The target was a GyrI-like small molecule binding domain-containing protein from Methanosarcina: MRAMPAARVVSVIYRGPYPGVEAVYNRVFSYLEENNLETFGPSRELYFSDPAEVPEEELTTETQIQVRER

The starting binder was a nanobody (VHH), numbered here sequentially along its chain rather than by an antibody scheme: QVQLQESGGGLVQPGGSLRLSCAASGSIDGILYYGWYRQDPGKGRELVALIFSSGSALYAGSVKGRFTISRDNAKNTVYLEMSSLKPEDTAVYYCNARVPISGRPARHFWGQGTQVTVSS

Here is the predicted structure of the unmutated complex.
């Protein structure tokens, strides 16, 4: 995970079934607490795989969460 | 199409409680998870809480310990129980559903919003 200075976005790539995105959010929120950051605006999810063509354990998702300093 | 309808907003004194409801209908099988957001006039919508299909939830730091998100799958309804309300919680509250779309950002479905006003 990383925070980008300009937009201040935390971005995580996840491979696996879509419900596993929950664990991504848990990790990001723990990271925010540890780094005195808070969410800022809505999150964004990008779904790169076609589930008709790719086994669910190989689906690739990017979660982008805008953040700011507390 | 997914339709979301919020209810339960209103005027409440500081320290008070409200329960917001969000009824989901339509093509709801595609919904990955739900959230509550809130918005001041002229600003973007800010995350309040998320609830996943497992039933687990995450909260913005400003509401953690005071708000509880929950869902009733039999009724396709999501709730936000708000307690210890502060004037800073005054906003229009929106229910949100997220649907994955291959190769694109998730599609967000929104309700019409319900006003919560916390004032003496």
């Amino acid at each position: 995970m990383r925070a980008m200075p300009a937009a201040r976005v935390v971005s995580v790539i996840y491979r696996g079934p879509y419900p596993g995105v929950e664990a991504v959010y848990n990790r990001v929120f723990s990271y925010l607490e540890e780094n005195n950051l808070e969410t800022f605006g809505p999150s964004r999810e990008l779904y790169f795989s076609d589930p008709a063509e790719v086994p669910e354990e190989e689906l690739t998702t990017e979660t982008q969460i805008q953040v700011r300093e507390r | 199409q997914v339709q979301l309808q919020e209810s339960g907003g209103g005027l409440v004194q500081p320290g008070g409680s409200l329960r917001l409801s969000c009824a989901a209908s339509g093509s709801i099988d595609g919904i990955l998870y739900y959230g509550w957001y809130r918005q001041d006039p002229g600003k973007g919508r800010e995350l309040v809480a998320l609830i996943f299909s497992s039933g687990s939830a995450l909260y913005a730091g400003s509401v953690k310990g005071r708000f509880t998100i929950s869902r009733d799958n039999a009724k396709n309804t999501v709730y936000l129980e708000m307690s210890s309300l502060k004037p800073e919680d005054t906003a229009v509250y929106y229910c949100n559903a997220r649907v994955p779309i291959s190769g694109r950002p998730a599609r967000h479905f929104w309700g019409q919003g319900t006003q919560v006003t916390v004032s003496s």

The site spanned helix, strand and loop. The target's helical part offered the aromatic rings of Y18, Y25 and F29 beside the polar E22 and N26. Its strands contributed S43, E45 and Y47, with G41, P42 and the stretch from S49 to A52 in neighbouring loops. Every structure described here was a model, and every binding outcome a prediction drawn from such models, not a measurement.

At the start, the binder's CDR1 laid L32 against target Y18 and Y47, and hydrogen-bonded through Y33 to target Y25 and E45. In CDR2, L50, F52 and L58 gathered around target Y25, while S54 and S56 hydrogen-bonded to target E22. CDR3 paired its backbone with target E45 and Y47. Each round was made on, and compared with, the best design so far, called the baseline.

## Round 1: L32Y/P105M

With L32Y/P105M, predicted binding deteriorated versus the baseline. In CDR1, leucine 32 had packed against both Y18 and Y47 of the target. Tyrosine stayed on Y18 and hydrogen-bonded to its backbone, but lost Y47. In CDR3, methionine 105 kept the proline's contact with target L46 and reached R44 as well, and binder W110 settled against target P42.

The added contacts may not have paid for the lost aromatic packing, or for the flexibility that comes with removing a proline. The two effects could not be separated, and neither substitution was kept.

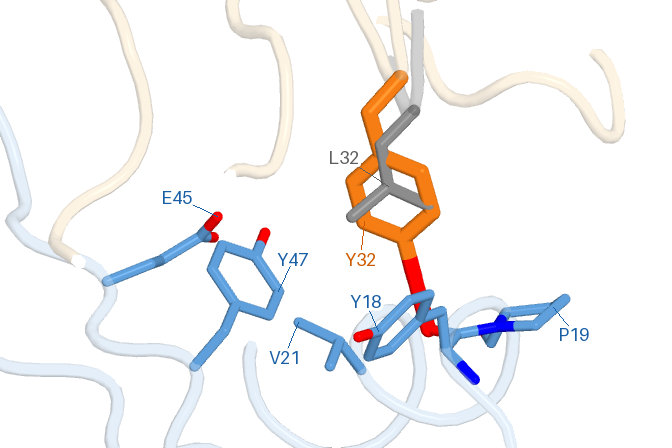
L32Y near target Y18, P19, V21, E45 and Y47, with the old side chain in gray, the new one in orange and target residues in blue. Only one of the repeated predictions is pictured each time, with dashes for its possible hydrogen bonds; the text goes by what most predictions agree on, which may be fewer bonds.

## Round 2: S102D/R104Q

Introducing S102D/R104Q into CDR3 gave no real shift in predicted binding. Binder S102 had hydrogen-bonded to the backbone of target S49 and rested on D50. Aspartate, which might be repelled by D50, made no lasting contact. Position 104 lost its backbone hydrogen bond to target Y47, and the glutamine only grazed target Y18 and P51.

The binder also moved on the target. Among other exchanges, its L32 traded target Y47 for P19, and its R98 switched a hydrogen bond from target S43 to Y47. The rearrangement may have offset the losses. The baseline stayed as it was.

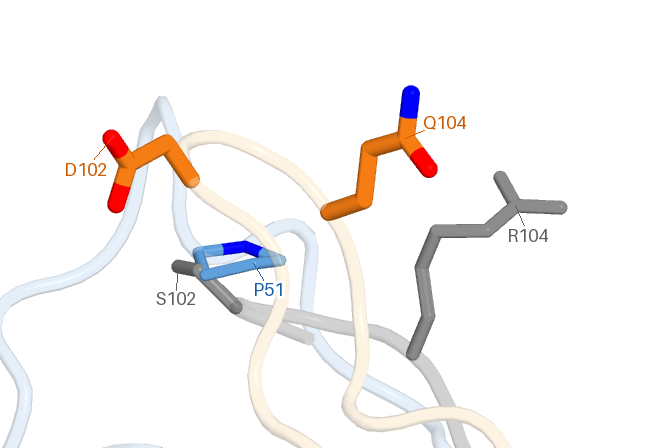
S102D/R104Q near target P51, with the old binder laid onto the new pose.

## Round 3: F52Y/H108N

With F52Y/H108N, the modelled complex seemed far more loosely bound. Binder F52, in CDR2, had packed against target E22 and Y25, whereas H108, in CDR3, had only brushed target S43 and E45. The variant could not be placed reliably on the target, so its contacts offered no explanation.

Tyrosine adds a hydroxyl that needs both room and a hydrogen-bonding partner, and a snug site might provide neither. That remained a conjecture, since H108N could also have been responsible. Both were dropped.

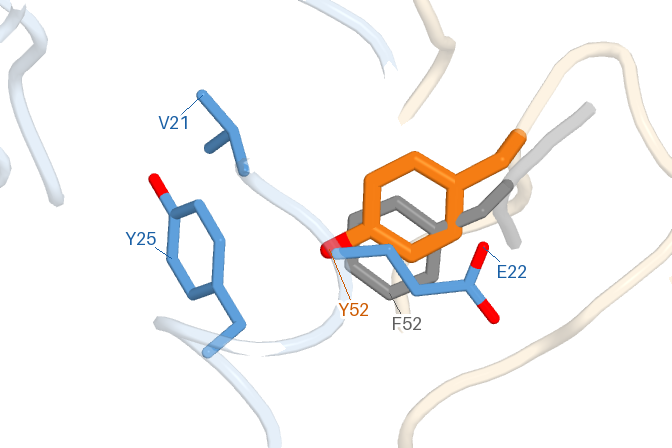
F52Y with target V21, E22 and Y25.

## Round 4: S53A/R98L

As a result of S53A/R98L, predicted affinity increased. Position 53, in CDR2, had no stable contact with the target as either serine or alanine. In CDR3, R98 had formed a salt bridge with target E45 and a hydrogen bond with S43. Leucine gave up both and only lightly touched target E45 and Y47.

Other contacts reorganized. Binder framework residue L47 gained a backbone hydrogen bond with target G41, binder L32 moved from target Y47 to P19, and binder P105 came onto target Y47 as P100 left Y18 and Y47. A charged group pays to shed its water at an interface, so the salt bridge may have been worth less than it looked. An indirect effect of S53A was also possible. The pair became the new baseline.

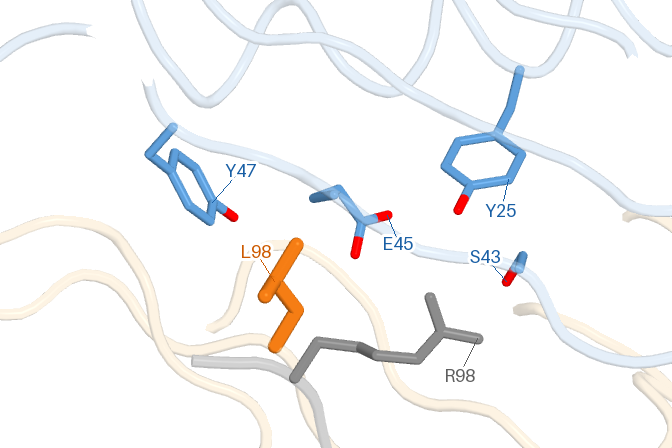
R98L with target Y25, S43, E45 and Y47.

## Round 5: I31V/G103R

Once I31V/G103R was made, the baseline was roughly matched as a predicted binder of the target. Position 31, in CDR1, had no persistent target contact before or after. In CDR3, G103 had skimmed target D50, P51 and A52, and arginine now packed against A52. Binder E46 also came to rest on target G41. These contacts lay at the margins of the site, where they apparently added little, and the pair was not carried forward.

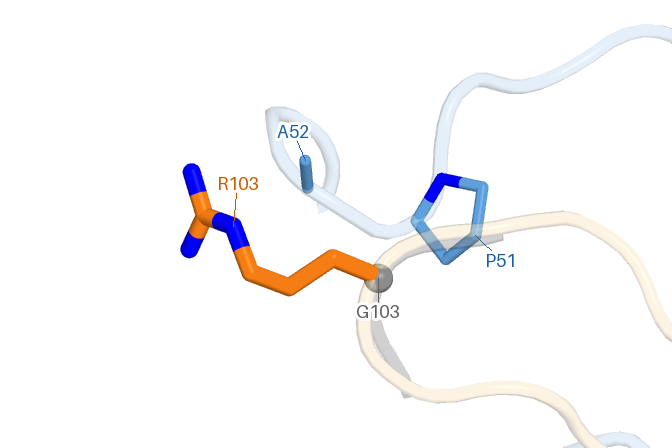
G103R beside target P51 and A52.

## Round 6: L58N/R107E

With L58N/R107E, computed binding fell below that of the baseline. Binder L58, in CDR2, had lain against target Y25 and F29. Asparagine kept F29 and hydrogen-bonded to target N26, but no longer reached Y25. The charge reversal at CDR3 position 107 involved no steady target contact.

Elsewhere, binder L32 and P100 gained packing, but framework hydrogen bonds to target G41 and S43 disappeared, as did the contact of binder P105 with target Y47. This round alone could not assign the decline to either substitution, and both were discarded.

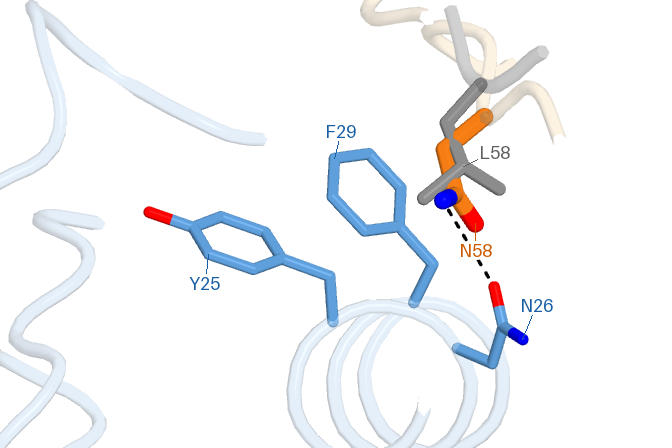
L58N with target Y25, N26 and F29.

## Round 7: L32M

Introducing L32M brought a decline in predicted binding. The CDR1 leucine had packed on target Y18 and P19. Methionine held Y18 but exchanged P19 for V21, and the backbone hydrogen bond between binder L47 and target G41 was lost.

Both side chains are hydrophobic, so shape was the likelier issue. Branched leucine may have fitted this surface better than a longer, more flexible chain. L32 was retained.

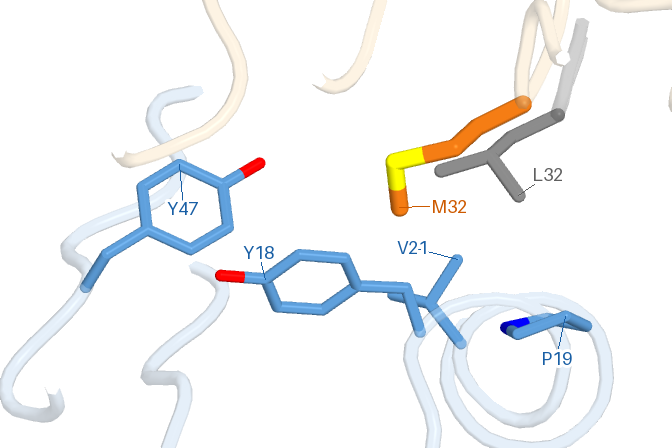
L32M among target Y18, P19, V21 and Y47.

## Round 8: L58N

With L58N alone, the modelled complex seemed more loosely bound. As in round 6, asparagine kept target F29, lost Y25 and hydrogen-bonded to N26. A salt bridge also appeared between binder K64 and target E33.

L58N was therefore enough to lower predicted binding without R107E. A short polar side chain probably covered this aromatic patch poorly, and exposed polar contacts, which compete with water, did not make up the difference. The baseline kept L58.

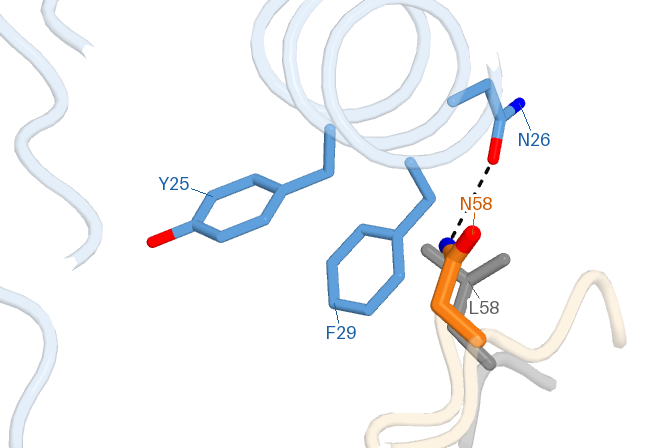
L58N, made on its own, with target Y25, N26 and F29.

## Round 9: A106P

As a result of A106P, predicted affinity rose greatly. This CDR3 residue packed against target Y18 and Y47 both before and after, so new partners did not explain the gain.

Proline offers a larger nonpolar surface than alanine and often sits well against aromatic rings. It also restricts the backbone, which may have held the loop in its bound shape. Proline cannot donate a backbone hydrogen bond, but the starting design's backbone bond between A106 and target E45 was already absent from the baseline. A106P joined S53A/R98L in the new baseline.

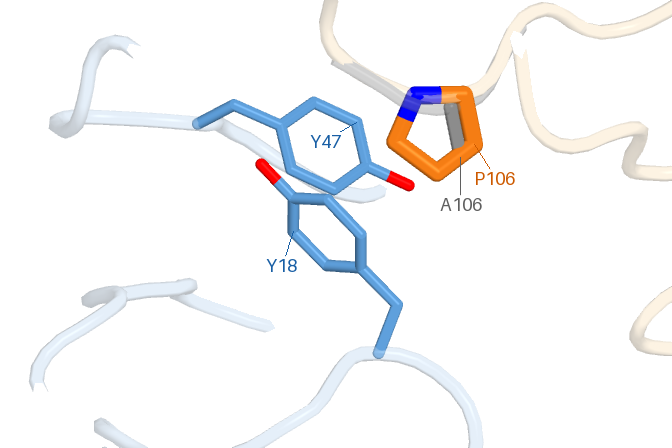
A106P with target Y18 and Y47.

## Round 10: L58R

When L58R went ahead, the variant about equalled the baseline in predicted binding. Like asparagine, arginine at this CDR2 position left target Y25, kept F29 and hydrogen-bonded to N26. Unlike asparagine, it also packed against N26.

Its long aliphatic stem may have replaced enough of leucine's nonpolar surface to break even. Direct contact with target Y25 was evidently not essential from this position. With no gain, L58 stayed.

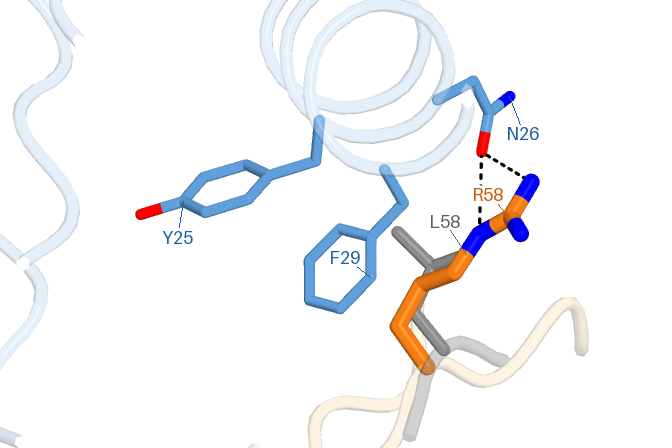
L58R with target Y25, N26 and F29.

## Round 11: Y33G/P106E

With Y33G/P106E, predicted binding deteriorated sharply versus the baseline. Binder Y33, in CDR1, had packed on target Y25 and E45 and hydrogen-bonded to E45, while P106, in CDR3, had rested against target Y18 and Y47. Neither replacement held a steady contact. The binder shifted, its L32 leaving target P19 and its P105 leaving Y47 and P51, although its P100 returned to Y18 and Y47.

Glycine removed a ring that linked the target's helix and strand, and glutamate put a charge where nonpolar packing had been. Either could have been costly, and their shares were unknown. Neither was kept.

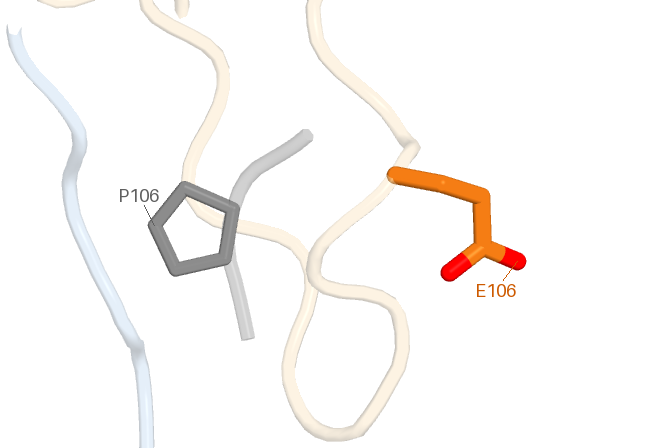
P106E with the old binder laid onto the new pose and no target residue close enough to be drawn.

## Round 12: L50M

Introducing L50M left predicted binding essentially unchanged. Leucine and methionine at this CDR2 position both packed on target Y25. The same exchange had been unfavorable at binder position 32, which suggested that position 50 was less particular about the shape of its hydrophobic side chain. The baseline kept leucine.

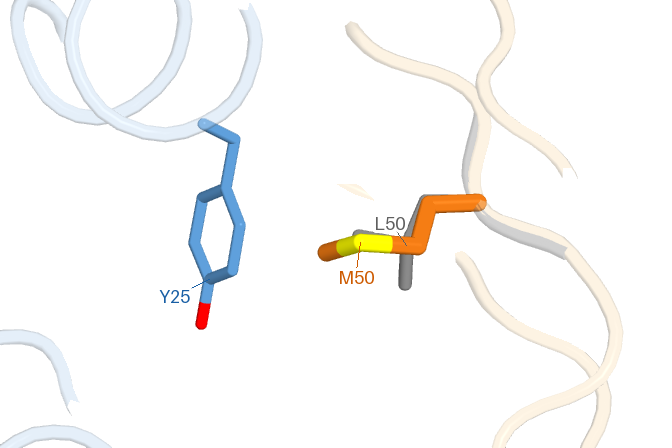
L50M beside target Y25.

## Round 13: S56N

With S56N, the modelled complex seemed about as tightly bound as before. In the baseline, this CDR2 serine made only glancing contact with target E22. The longer asparagine hydrogen-bonded to both E22 and N26 of the target. These bonds probably replaced similar ones to water, leaving little net benefit, and the substitution was not adopted.

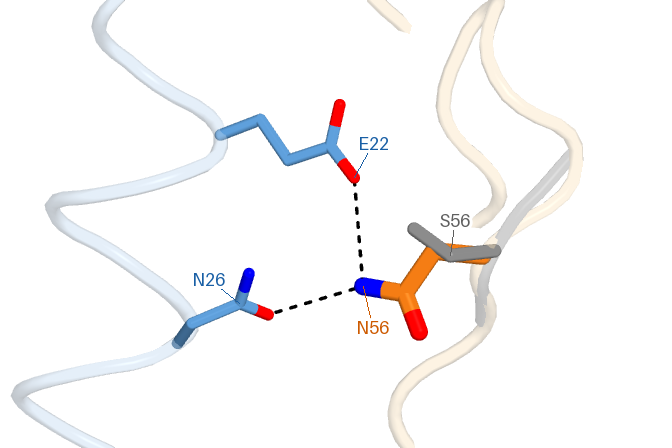
S56N with target E22 and N26.

## Round 14: L58Y/L98M

As a result of L58Y/L98M, predicted affinity decreased steeply. In CDR2, tyrosine 58 preserved the leucine's packing on target Y25 and F29, and added packing and a hydrogen bond with N26. In CDR3, methionine 98 packed on target E45, where leucine had only brushed E45 and Y47.

The contacts looked richer and did not account for the result. The larger ring may have crowded the helix, or methionine may have screened E45 from water without offering it a polar partner. Both substitutions were set aside.

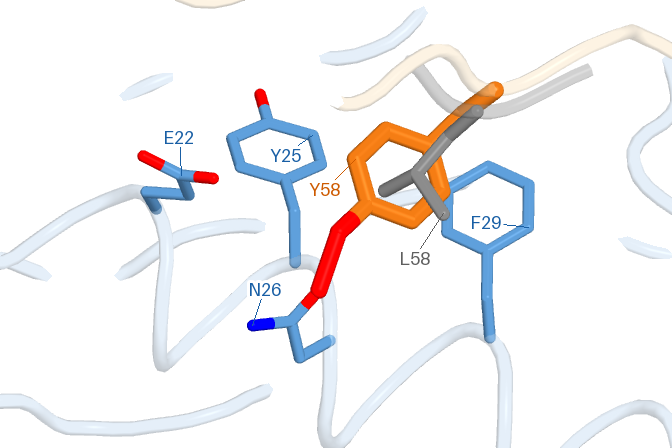
L58Y with target E22, Y25, N26 and F29.

## Round 15: L98G

Once L98G was made, the baseline remained the better predicted binder of the target. The leucine's light contact with target E45 and Y47 vanished. Binder H108 gained a hydrogen bond to target Y47, but binder Y33 lost its packing on target Y25.

Although L98 touched the target so little, it may have filled space and supported neighbouring side chains. Glycine would leave a gap and loosen the base of CDR3. L98 was retained.

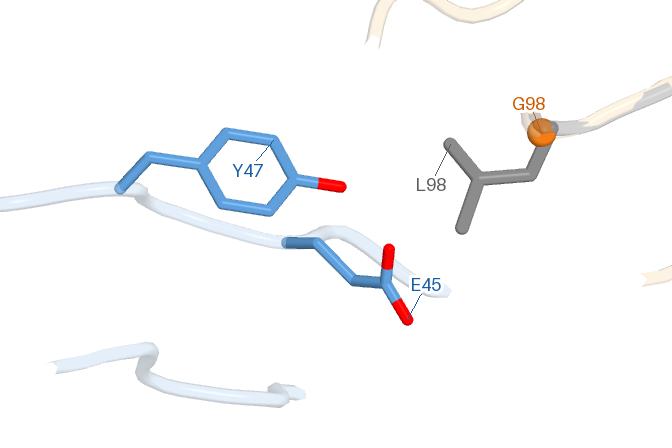
L98G near target E45 and Y47.

## Round 16: L32F/F52R

With L32F/F52R, predicted binding fell far below the baseline. Binder L32 had packed on target Y18 and P19, and binder F52 on target E22 and Y25. No trustworthy arrangement of the new complex emerged, so no replacement contacts could be read.

Phenylalanine may have been too bulky at position 32, and arginine may have been a poor substitute for the ring at 52 despite the nearby negative charge of target E22. Neither could be blamed alone, and neither was kept.

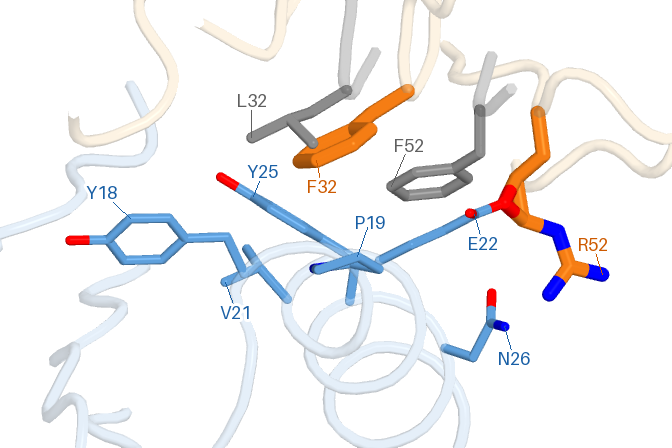
L32F/F52R with target Y18, P19, V21, E22, Y25 and N26.

## The resulting design

The best design overall came from round 9 and carried S53A/R98L/A106P: QVQLQESGGGLVQPGGSLRLSCAASGSIDGILYYGWYRQDPGKGRELVALIFASGSALYAGSVKGRFTISRDNAKNTVYLEMSSLKPEDTAVYYCNALVPISGRPPRHFWGQGTQVTVSS

It was predicted to bind far better than the starting nanobody, and its interface was modelled with confidence.

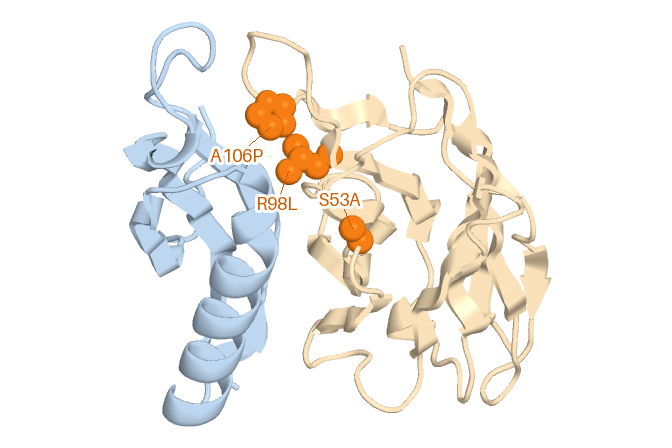
The whole final complex, with the target in pale blue, the binder in pale orange and the side chains that differ from the start as orange spheres.

## What the predictions favored

The predictions favored compact nonpolar side chains against the target's exposed tyrosines. The clearest case was proline at binder position 106, against target Y18 and Y47, with binder P105 alongside on Y47 and P51. Leucine at binder position 32 suited target Y18 and P19, and every variant that replaced it fared worse, though only methionine was tested alone.

Around target Y25 and F29, the favored binder residues were aromatic Y33 and F52, leucine or methionine at 50, and leucine at 58, where arginine was tolerated and asparagine was not. Changes at 33 and 52 accompanied large predicted losses, always alongside a second substitution. At binder position 98, leucine did better than glycine and, together with S53A, better than the salt-bridging arginine.

Polar contacts completed the interface: binder Y33 and H108 with target E45, binder S54 with target E22, and framework Y37 and L47 with target S43 and G41. Additional hydrogen bonds to target N26 never came with a predicted gain. The models argued against trading well-fitted packing for such bonds, stripping supporting side chains down to glycine, or assuming that a larger residue with more contacts would bind more tightly.